Researcher: A phenylalanine sits on a loop beside a helix in our target, the probable transcription termination protein NusA from Methanobacteriales.

The target sequence is: MSIKFNSNEIRYIALFESMTGAMVKDCLVDEDHSKVTYVVKNGDMGLAIGKGGSTVNKVKRAVDKGVEIVEHSDDPTVFIKNLLAPAQLKSIKVLKKESGETIATVTADNTNKRIAIGKDGVNIERAKLLANRQHNISNIILK

The starting minibinder is: MSEVKKLYEEAKKYLEKRIKELETGFFSGSGIIGLVADEEQRKLYIEVMKELLEEIKKEVEANQ

Here is the predicted structure of the unmutated complex.
Amino acid sequence: MSIKFNSNEIRYIALFESMTGAMVKDCLVDEDHSKVTYVVKNGDMGLAIGKGGSTVNKVKRAVDKGVEIVEHSDDPTVFIKNLLAPAQLKSIKVLKKESGETIATVTADNTNKRIAIGKDGVNIERAKLLANRQHNISNIILK
Amino acid sequence: MSEVKKLYEEAKKYLEKRIKELETGFFSGSGIIGLVADEEQRKLYIEVMKELLEEIKKEVEANQ
Repeated sequence: MSIKFNSNEIRYIALFESMTGAMVKDCLVDEDHSKVTYVVKNGDMGLAIGKGGSTVNKVKRAVDKGVEIVEHSDDPTVFIKNLLAPAQLKSIKVLKKESGETIATVTADNTNKRIAIGKDGVNIERAKLLANRQHNISNIILK
Repeated sequence: MSEVKKLYEEAKKYLEKRIKELETGFFSGSGIIGLVADEEQRKLYIEVMKELLEEIKKEVEANQ
């Protein structure tokens, strides 16, 4: 395990896992935008969401922040797609530069670029942080 | 009302199980972030989960 959490993050993780039964792979608390993002184990989205959204809605009532849930994947291409959902993406290419830096290049039409970027760039910044933590991707470039 | 109480009861049981696993080192599964290799993280998880368990118990009482 390469990611360490502080007590605040552990509390959000423990609360989520206790209410859903879903296993959390990563947790990002955004105090500035009053959001928490849970990266759940591949295959655990059904547990996290519940039938008709019943489980995630109960979590949202218990948590003092907006709740976002992303499914983890060992495939960085799939994980980036999950991070940028519901945007429809044309392609995702993960390339290692000569510097040793790994970047992801994502193509989408203008409508889907706006969805991927999100209000005030919040979604793309969230995606960059989580892609870095989970797959060592230093940047996501939307074309 | 009964759905909220059921949720908190299930959360209570989950936390009790995980605290016991963390304290004894006997795990029935994987996926607790920060658990296995780092004693400092394990101790912090236990502390935070115990505090959360007490909060959950209060919610169960408040919903009776």

How does it sit on the target?

Modeller: Its two helices, joined by a long loop, lie against the target's helix from Ser7 to Met19. All the structures and binding outcomes here come from computation, not from experiment.

Researcher: Take Ile32 to Val with Tyr45 to Phe in the binder. Ile32, in the loop, has no steady contact, while Tyr45, in the second helix, rests on target Ile10.

Modeller: The pair is predicted to strengthen binding, and this design becomes the reference. Val32 nestles against target Phe5, Ile13, Val24 and Lys25, with a backbone-to-backbone hydrogen bond to Val24. Phe45 reaches target Phe5 as well as Ile10, and binder Ile33 gains target Ile13 and Glu17. Both new side chains plausibly suit this hydrophobic patch, though neither is tested alone.

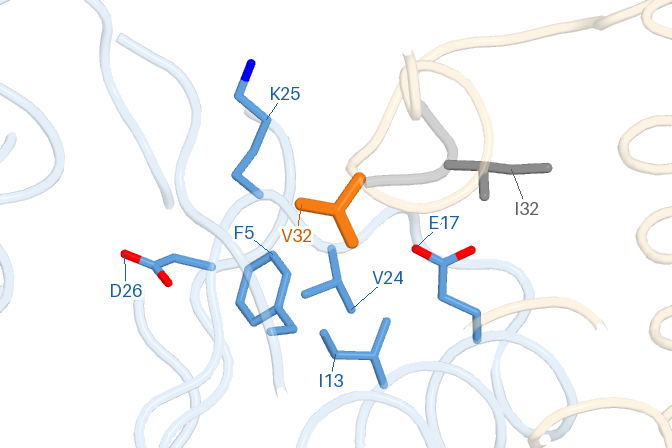
Ile32 to Val near target Phe5, Ile13 and Val24, with the old side chain gray, the new one orange and target residues blue. These views use one predicted model apiece and draw its polar contacts as dashes; only those that persist from model to model count as bonds in the text.

Researcher: What about Leu7 to Phe? That first-helix leucine lies against target Met19 and Lys58.

Modeller: Predicted binding is about the same, so the reference stays. The ring touches the same residues, and its extra bulk apparently adds little.

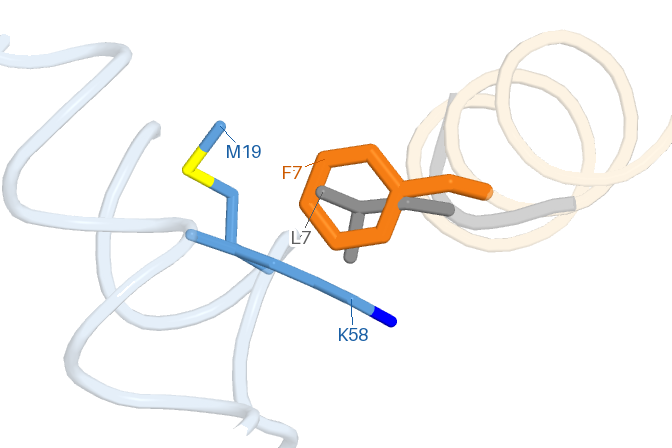
Leu7 to Phe beside target Met19 and Lys58.

Researcher: And Val48 to Ala? From the second helix, the valine touches target Ser7, Ile10 and Arg11.

Modeller: That is predicted to weaken binding greatly, and Val48 stays. Alanine reaches only Ile10, and binder Leu44 loses target Asn6. Removing the valine's methyl groups probably leaves a gap between the helices.

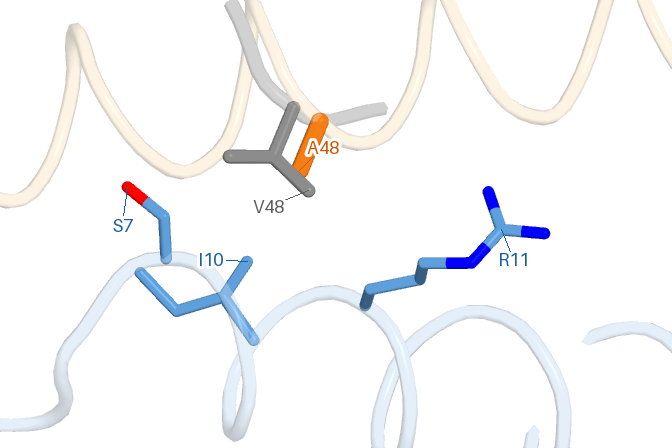
Val48 to Ala facing target Ser7, Ile10 and Arg11.

Researcher: Suppose we combine Leu7 to Val, Ala11 to Tyr and Ile33 to Val. Leu7 meets target Met19 and Lys58, Ala11 meets target Ser18, and Ile33 lies along the target helix near Ile13 and Glu17.

Modeller: The prediction is essentially unchanged, and none is kept. Val7 loses contact and Val33 only grazes target Glu17, but Tyr11 spreads over target Ala14, Leu15 and Ser18. Binder Arg18 and Glu51 also form salt bridges with target Glu17 and Arg11, respectively. Gains and losses may cancel.

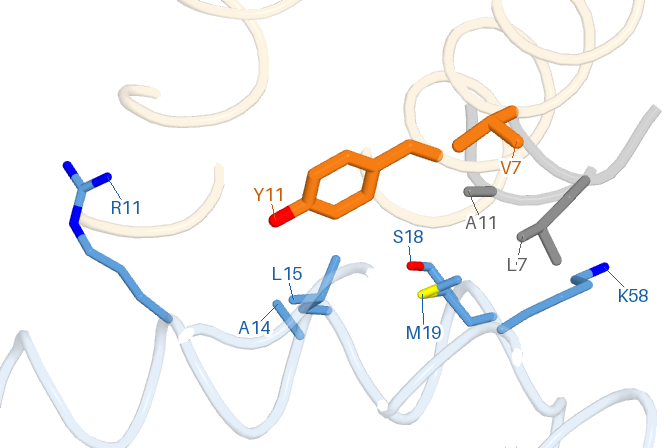
Ala11 to Tyr and Leu7 to Val near target Ala14, Leu15, Ser18, Met19 and Lys58.

Researcher: What does Leu7 to Gly do, removing the side chain that touches target Met19 and Lys58?

Modeller: It leaves predicted binding about level, and the reference stands. Glycine has no steady contact, so this packing seems to contribute little.

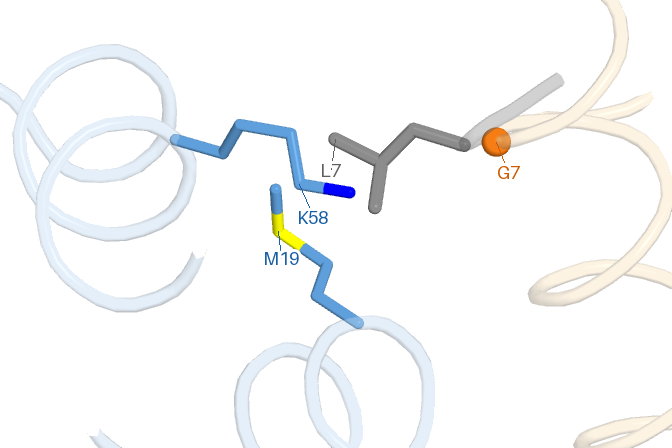
Leu7 to Gly beside target Met19 and Lys58.

Researcher: Consider binder Leu35 to Gln in the loop, with Lys58 to Glu and Val60 to Ile in the second helix. None has a steady target contact.

Modeller: Together they are predicted to strengthen binding, and all three enter the reference. The new residues make no steady contact either, so the contacts offer no explanation, and no single substitution can take the credit.

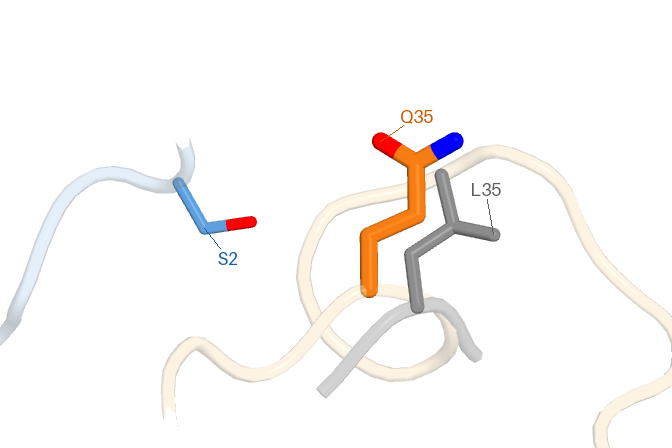
Leu35 to Gln with target Ser2 nearby.

Researcher: How about Ala11 to Val, Val36 to Ser and Gln41 to Leu? Ala11 touches target Ser18, and Val36 has no steady partner. Gln41, in the second helix, leans on target Lys4 and hydrogen bonds to the backbone of Phe5.

Modeller: This design is predicted to weaken binding severely and is dropped. It has no reliable placement on the target, so its contacts cannot be read. Leucine cannot make glutamine's side-chain hydrogen bond, which could matter, but the other substitutions may too.

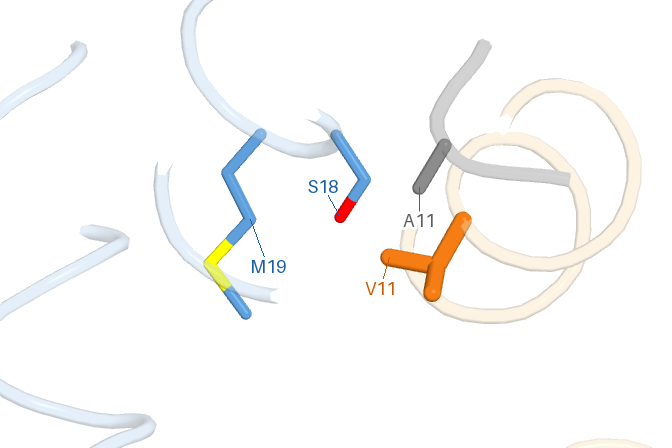
Ala11 to Val near target Ser18 and Met19.

Researcher: And binder Arg18 to Lys? This first-helix arginine only brushes target Met23.

Modeller: No real change in binding is predicted, and arginine stays. Lysine keeps the positive charge and has no steady contact, so probably little is at stake.

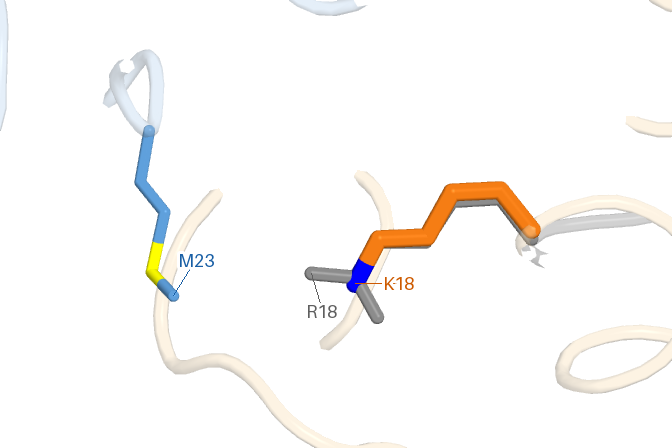
Arg18 to Lys near target Met23.

Researcher: Take Tyr14 to Lys, Leu15 to Thr and Asp38 to Tyr. In the first helix, Tyr14 hydrogen bonds to target Glu17 and covers it and Ser18, which Leu15 also touches. Asp38, in the loop, forms a salt bridge with target Lys4.

Modeller: The combination is predicted to weaken binding sharply, so the reference holds. Lys14 keeps only target Ser18, to which Thr15 now hydrogen bonds. Tyr38 lies against target Ser2 and Lys4 without the charge pairing, and binder Phe45 loses target Phe5. The new contacts probably cannot replace those lost, though the blame cannot be divided.

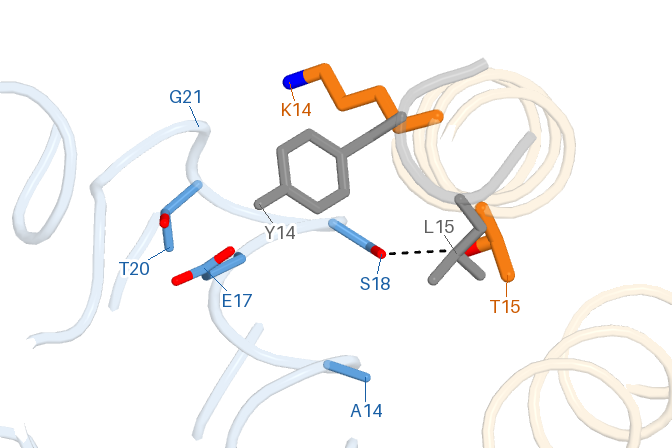
Tyr14 to Lys and Leu15 to Thr near target Ala14, Glu17 and Ser18.

Researcher: What of Phe27 to Pro, at a loop position with no steady target contact?

Modeller: Proline is predicted to strengthen binding and joins the reference. It has no steady contact itself, but binder Arg18 gains a salt bridge with target Glu17. Proline restricts the backbone, so it may help hold the loop in a suitable shape.

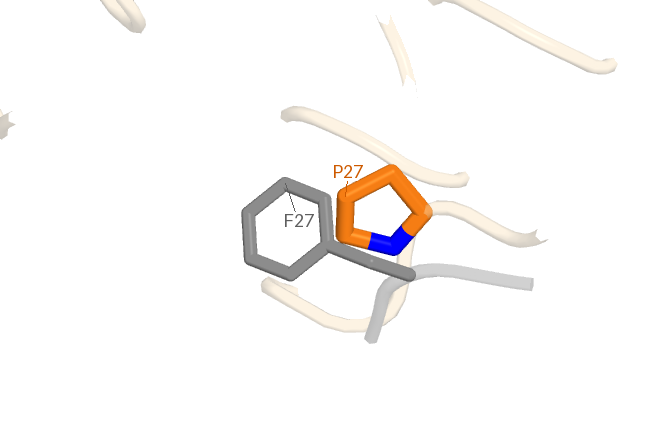
Phe27 to Pro, with no target residue close enough to draw.

Researcher: Suppose we pair Gly31 to Leu with Gln41 to Trp. The loop glycine skims target Met23, Val24 and Lys25, while Gln41 holds target Lys4 and the Phe5 backbone.

Modeller: They are predicted to weaken binding drastically, and neither is kept. The binder's position becomes too uncertain to assign contacts. Both add bulk close to the target, so crowding is a possible cause.

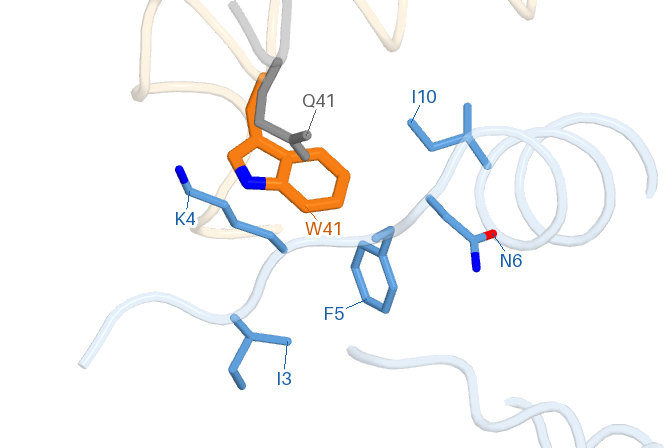
Gln41 to Trp near target Lys4, Phe5, Asn6 and Ile10.

Researcher: What about Val32 to Ile, Ile33 to Val and Phe45 to Tyr? Val32 sits among target Phe5, Ile13, Val24 and Lys25. Ile33 touches target Ile13 and Glu17, and Phe45 touches target Phe5 and Ile10.

Modeller: These are predicted to weaken binding by a wide margin, and the reference stands. Ile32 keeps target Phe5 and Ile13, but its backbone hydrogen bond moves from Val24 to Glu17. Val33 loses contact and Tyr45 keeps only target Ile10. Binder Ser30 loses its backbone hydrogen bond to target Lys25, and binder Arg18 its salt bridge. The loop seems to slip away from the target strand.

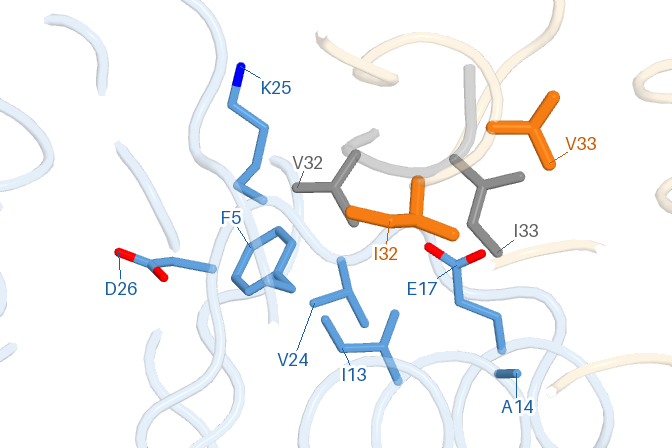
Val32 to Ile and Ile33 to Val near target Phe5, Ile13, Glu17 and Val24.

Researcher: Consider Gly31 to Trp, Val32 to Trp and Gln41 to Tyr. The first two lie by target Val24 and Lys25, and Gln41 by target Lys4 and Phe5.

Modeller: The set is predicted to weaken binding greatly and is discarded. Tyr41 preserves the glutamine's contacts, but Trp31 only grazes target Met23 and Trp32 has no steady partner. Binder Ser30 loses target Lys25, and binder Phe45 loses target Phe5. That points to the loop, where the rings probably lack room.

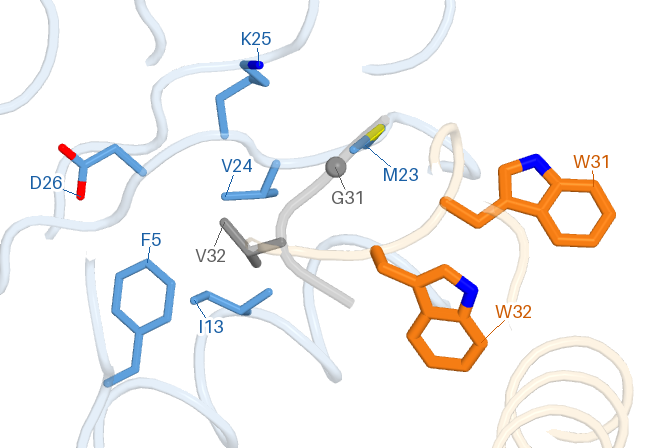
Val32 to Trp and Gly31 to Trp near target Phe5, Met23, Val24 and Lys25.

Researcher: And Gly29 to Ile? This loop glycine makes only glancing contact with target Met23.

Modeller: On its own, it is predicted to weaken binding severely, so glycine stays. Ile29 finds no steady contact, and both the binder's Ser30 hydrogen bond and its Arg18 salt bridge disappear. Glycine allows backbone angles that other residues resist, and the loop may need them.

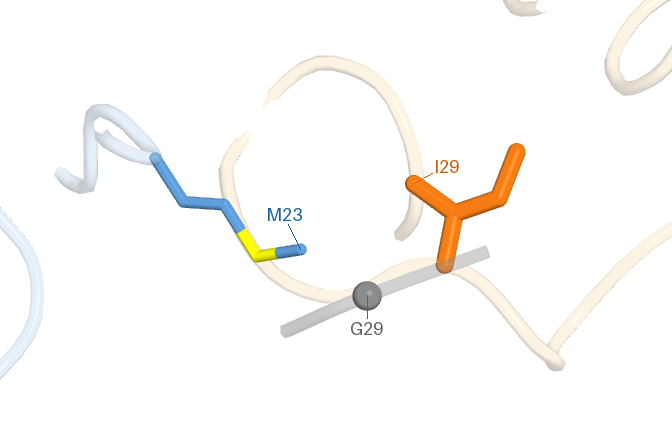
Gly29 to Ile near target Met23.

Researcher: How does Leu15 to Glu fare? The leucine rests on target Ser18.

Modeller: Predicted binding hardly moves, and the reference is unchanged. Glu15 lightly touches target Ala14 and Ser18. Binder Ile33 gains target Ala14, while binder Val32 loses its packing against target Val24. Position 15 seems peripheral enough to tolerate a charge.

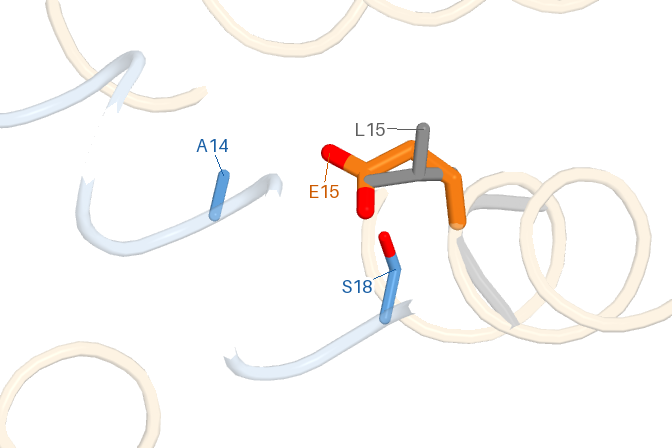
Leu15 to Glu beside target Ala14 and Ser18.

Researcher: Take Gly29 to Ala, Val32 to Ala and Ile33 to Ala. Gly29 skims target Met23, Val32 fills the patch between target Phe5 and Val24, and Ile33 covers target Ile13 and Glu17.

Modeller: The alanines are predicted to weaken binding heavily and are not kept. Ala32 retains the backbone hydrogen bond to target Val24 but packs only against Ile13, and the other two have no steady contact. The binder's Ser30 and Arg18 interactions go again. Lost hydrophobic surface, the lost glycine or both could be responsible.

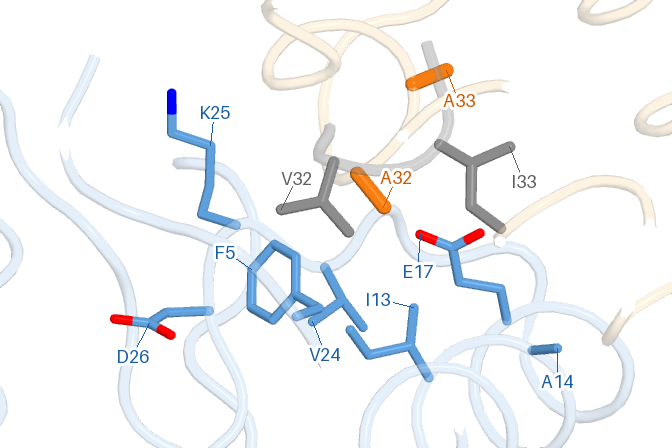
Val32 to Ala and Ile33 to Ala near target Phe5, Ile13, Glu17 and Val24.

Researcher: What about Glu61 to Lys, in the second helix, with no steady target contact?

Modeller: Binding is predicted to stay much the same, and Glu61 remains. Lysine finds no partner either, which probably explains why reversing the charge matters little.

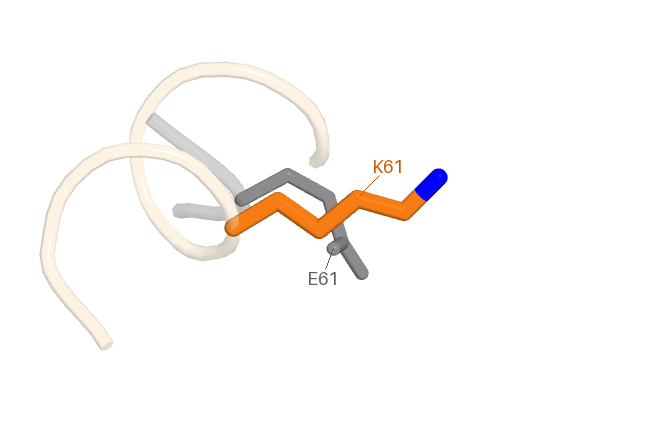
Glu61 to Lys, with no target residue within drawing range.

Researcher: Which design is best overall?

Modeller: The reference carrying Phe27 to Pro, Ile32 to Val, Leu35 to Gln, Tyr45 to Phe, Lys58 to Glu and Val60 to Ile. Its modelled interface is confident, and it is predicted to bind far more strongly than the start.

Its sequence is: MSEVKKLYEEAKKYLEKRIKELETGFPSGSGVIGQVADEEQRKLFIEVMKELLEEIKEEIEANQ

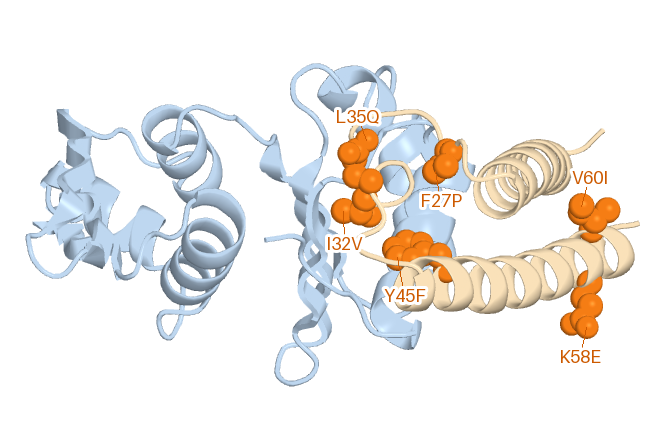
The final complex, with the target pale blue, the binder pale orange and side chains that differ from the start as orange spheres.

Researcher: So what does this target want from a binder?

Modeller: The predictions favor close hydrophobic packing around target Phe5, Ile10 and Ile13, supplied by binder Val32, Ile33, Phe45 and Val48. They also favor a loop that hydrogen bonds along target Val24 and Lys25, with proline at binder position 27 and glycine at 29 and probably 31.

Around that core, the best design sets Tyr14 and Arg18 against target Glu17, Asp38 against target Lys4, Glu55 against target Arg11, and Gln41 against the target's Phe5 backbone, although their separate contributions are unresolved. Binder positions 7, 15 and 61 tolerate the single substitutions tried. The predictions argue against shrinking Val48, adding bulk at positions 29, 31 and 32, or trimming the loop's hydrophobic side chains to alanine.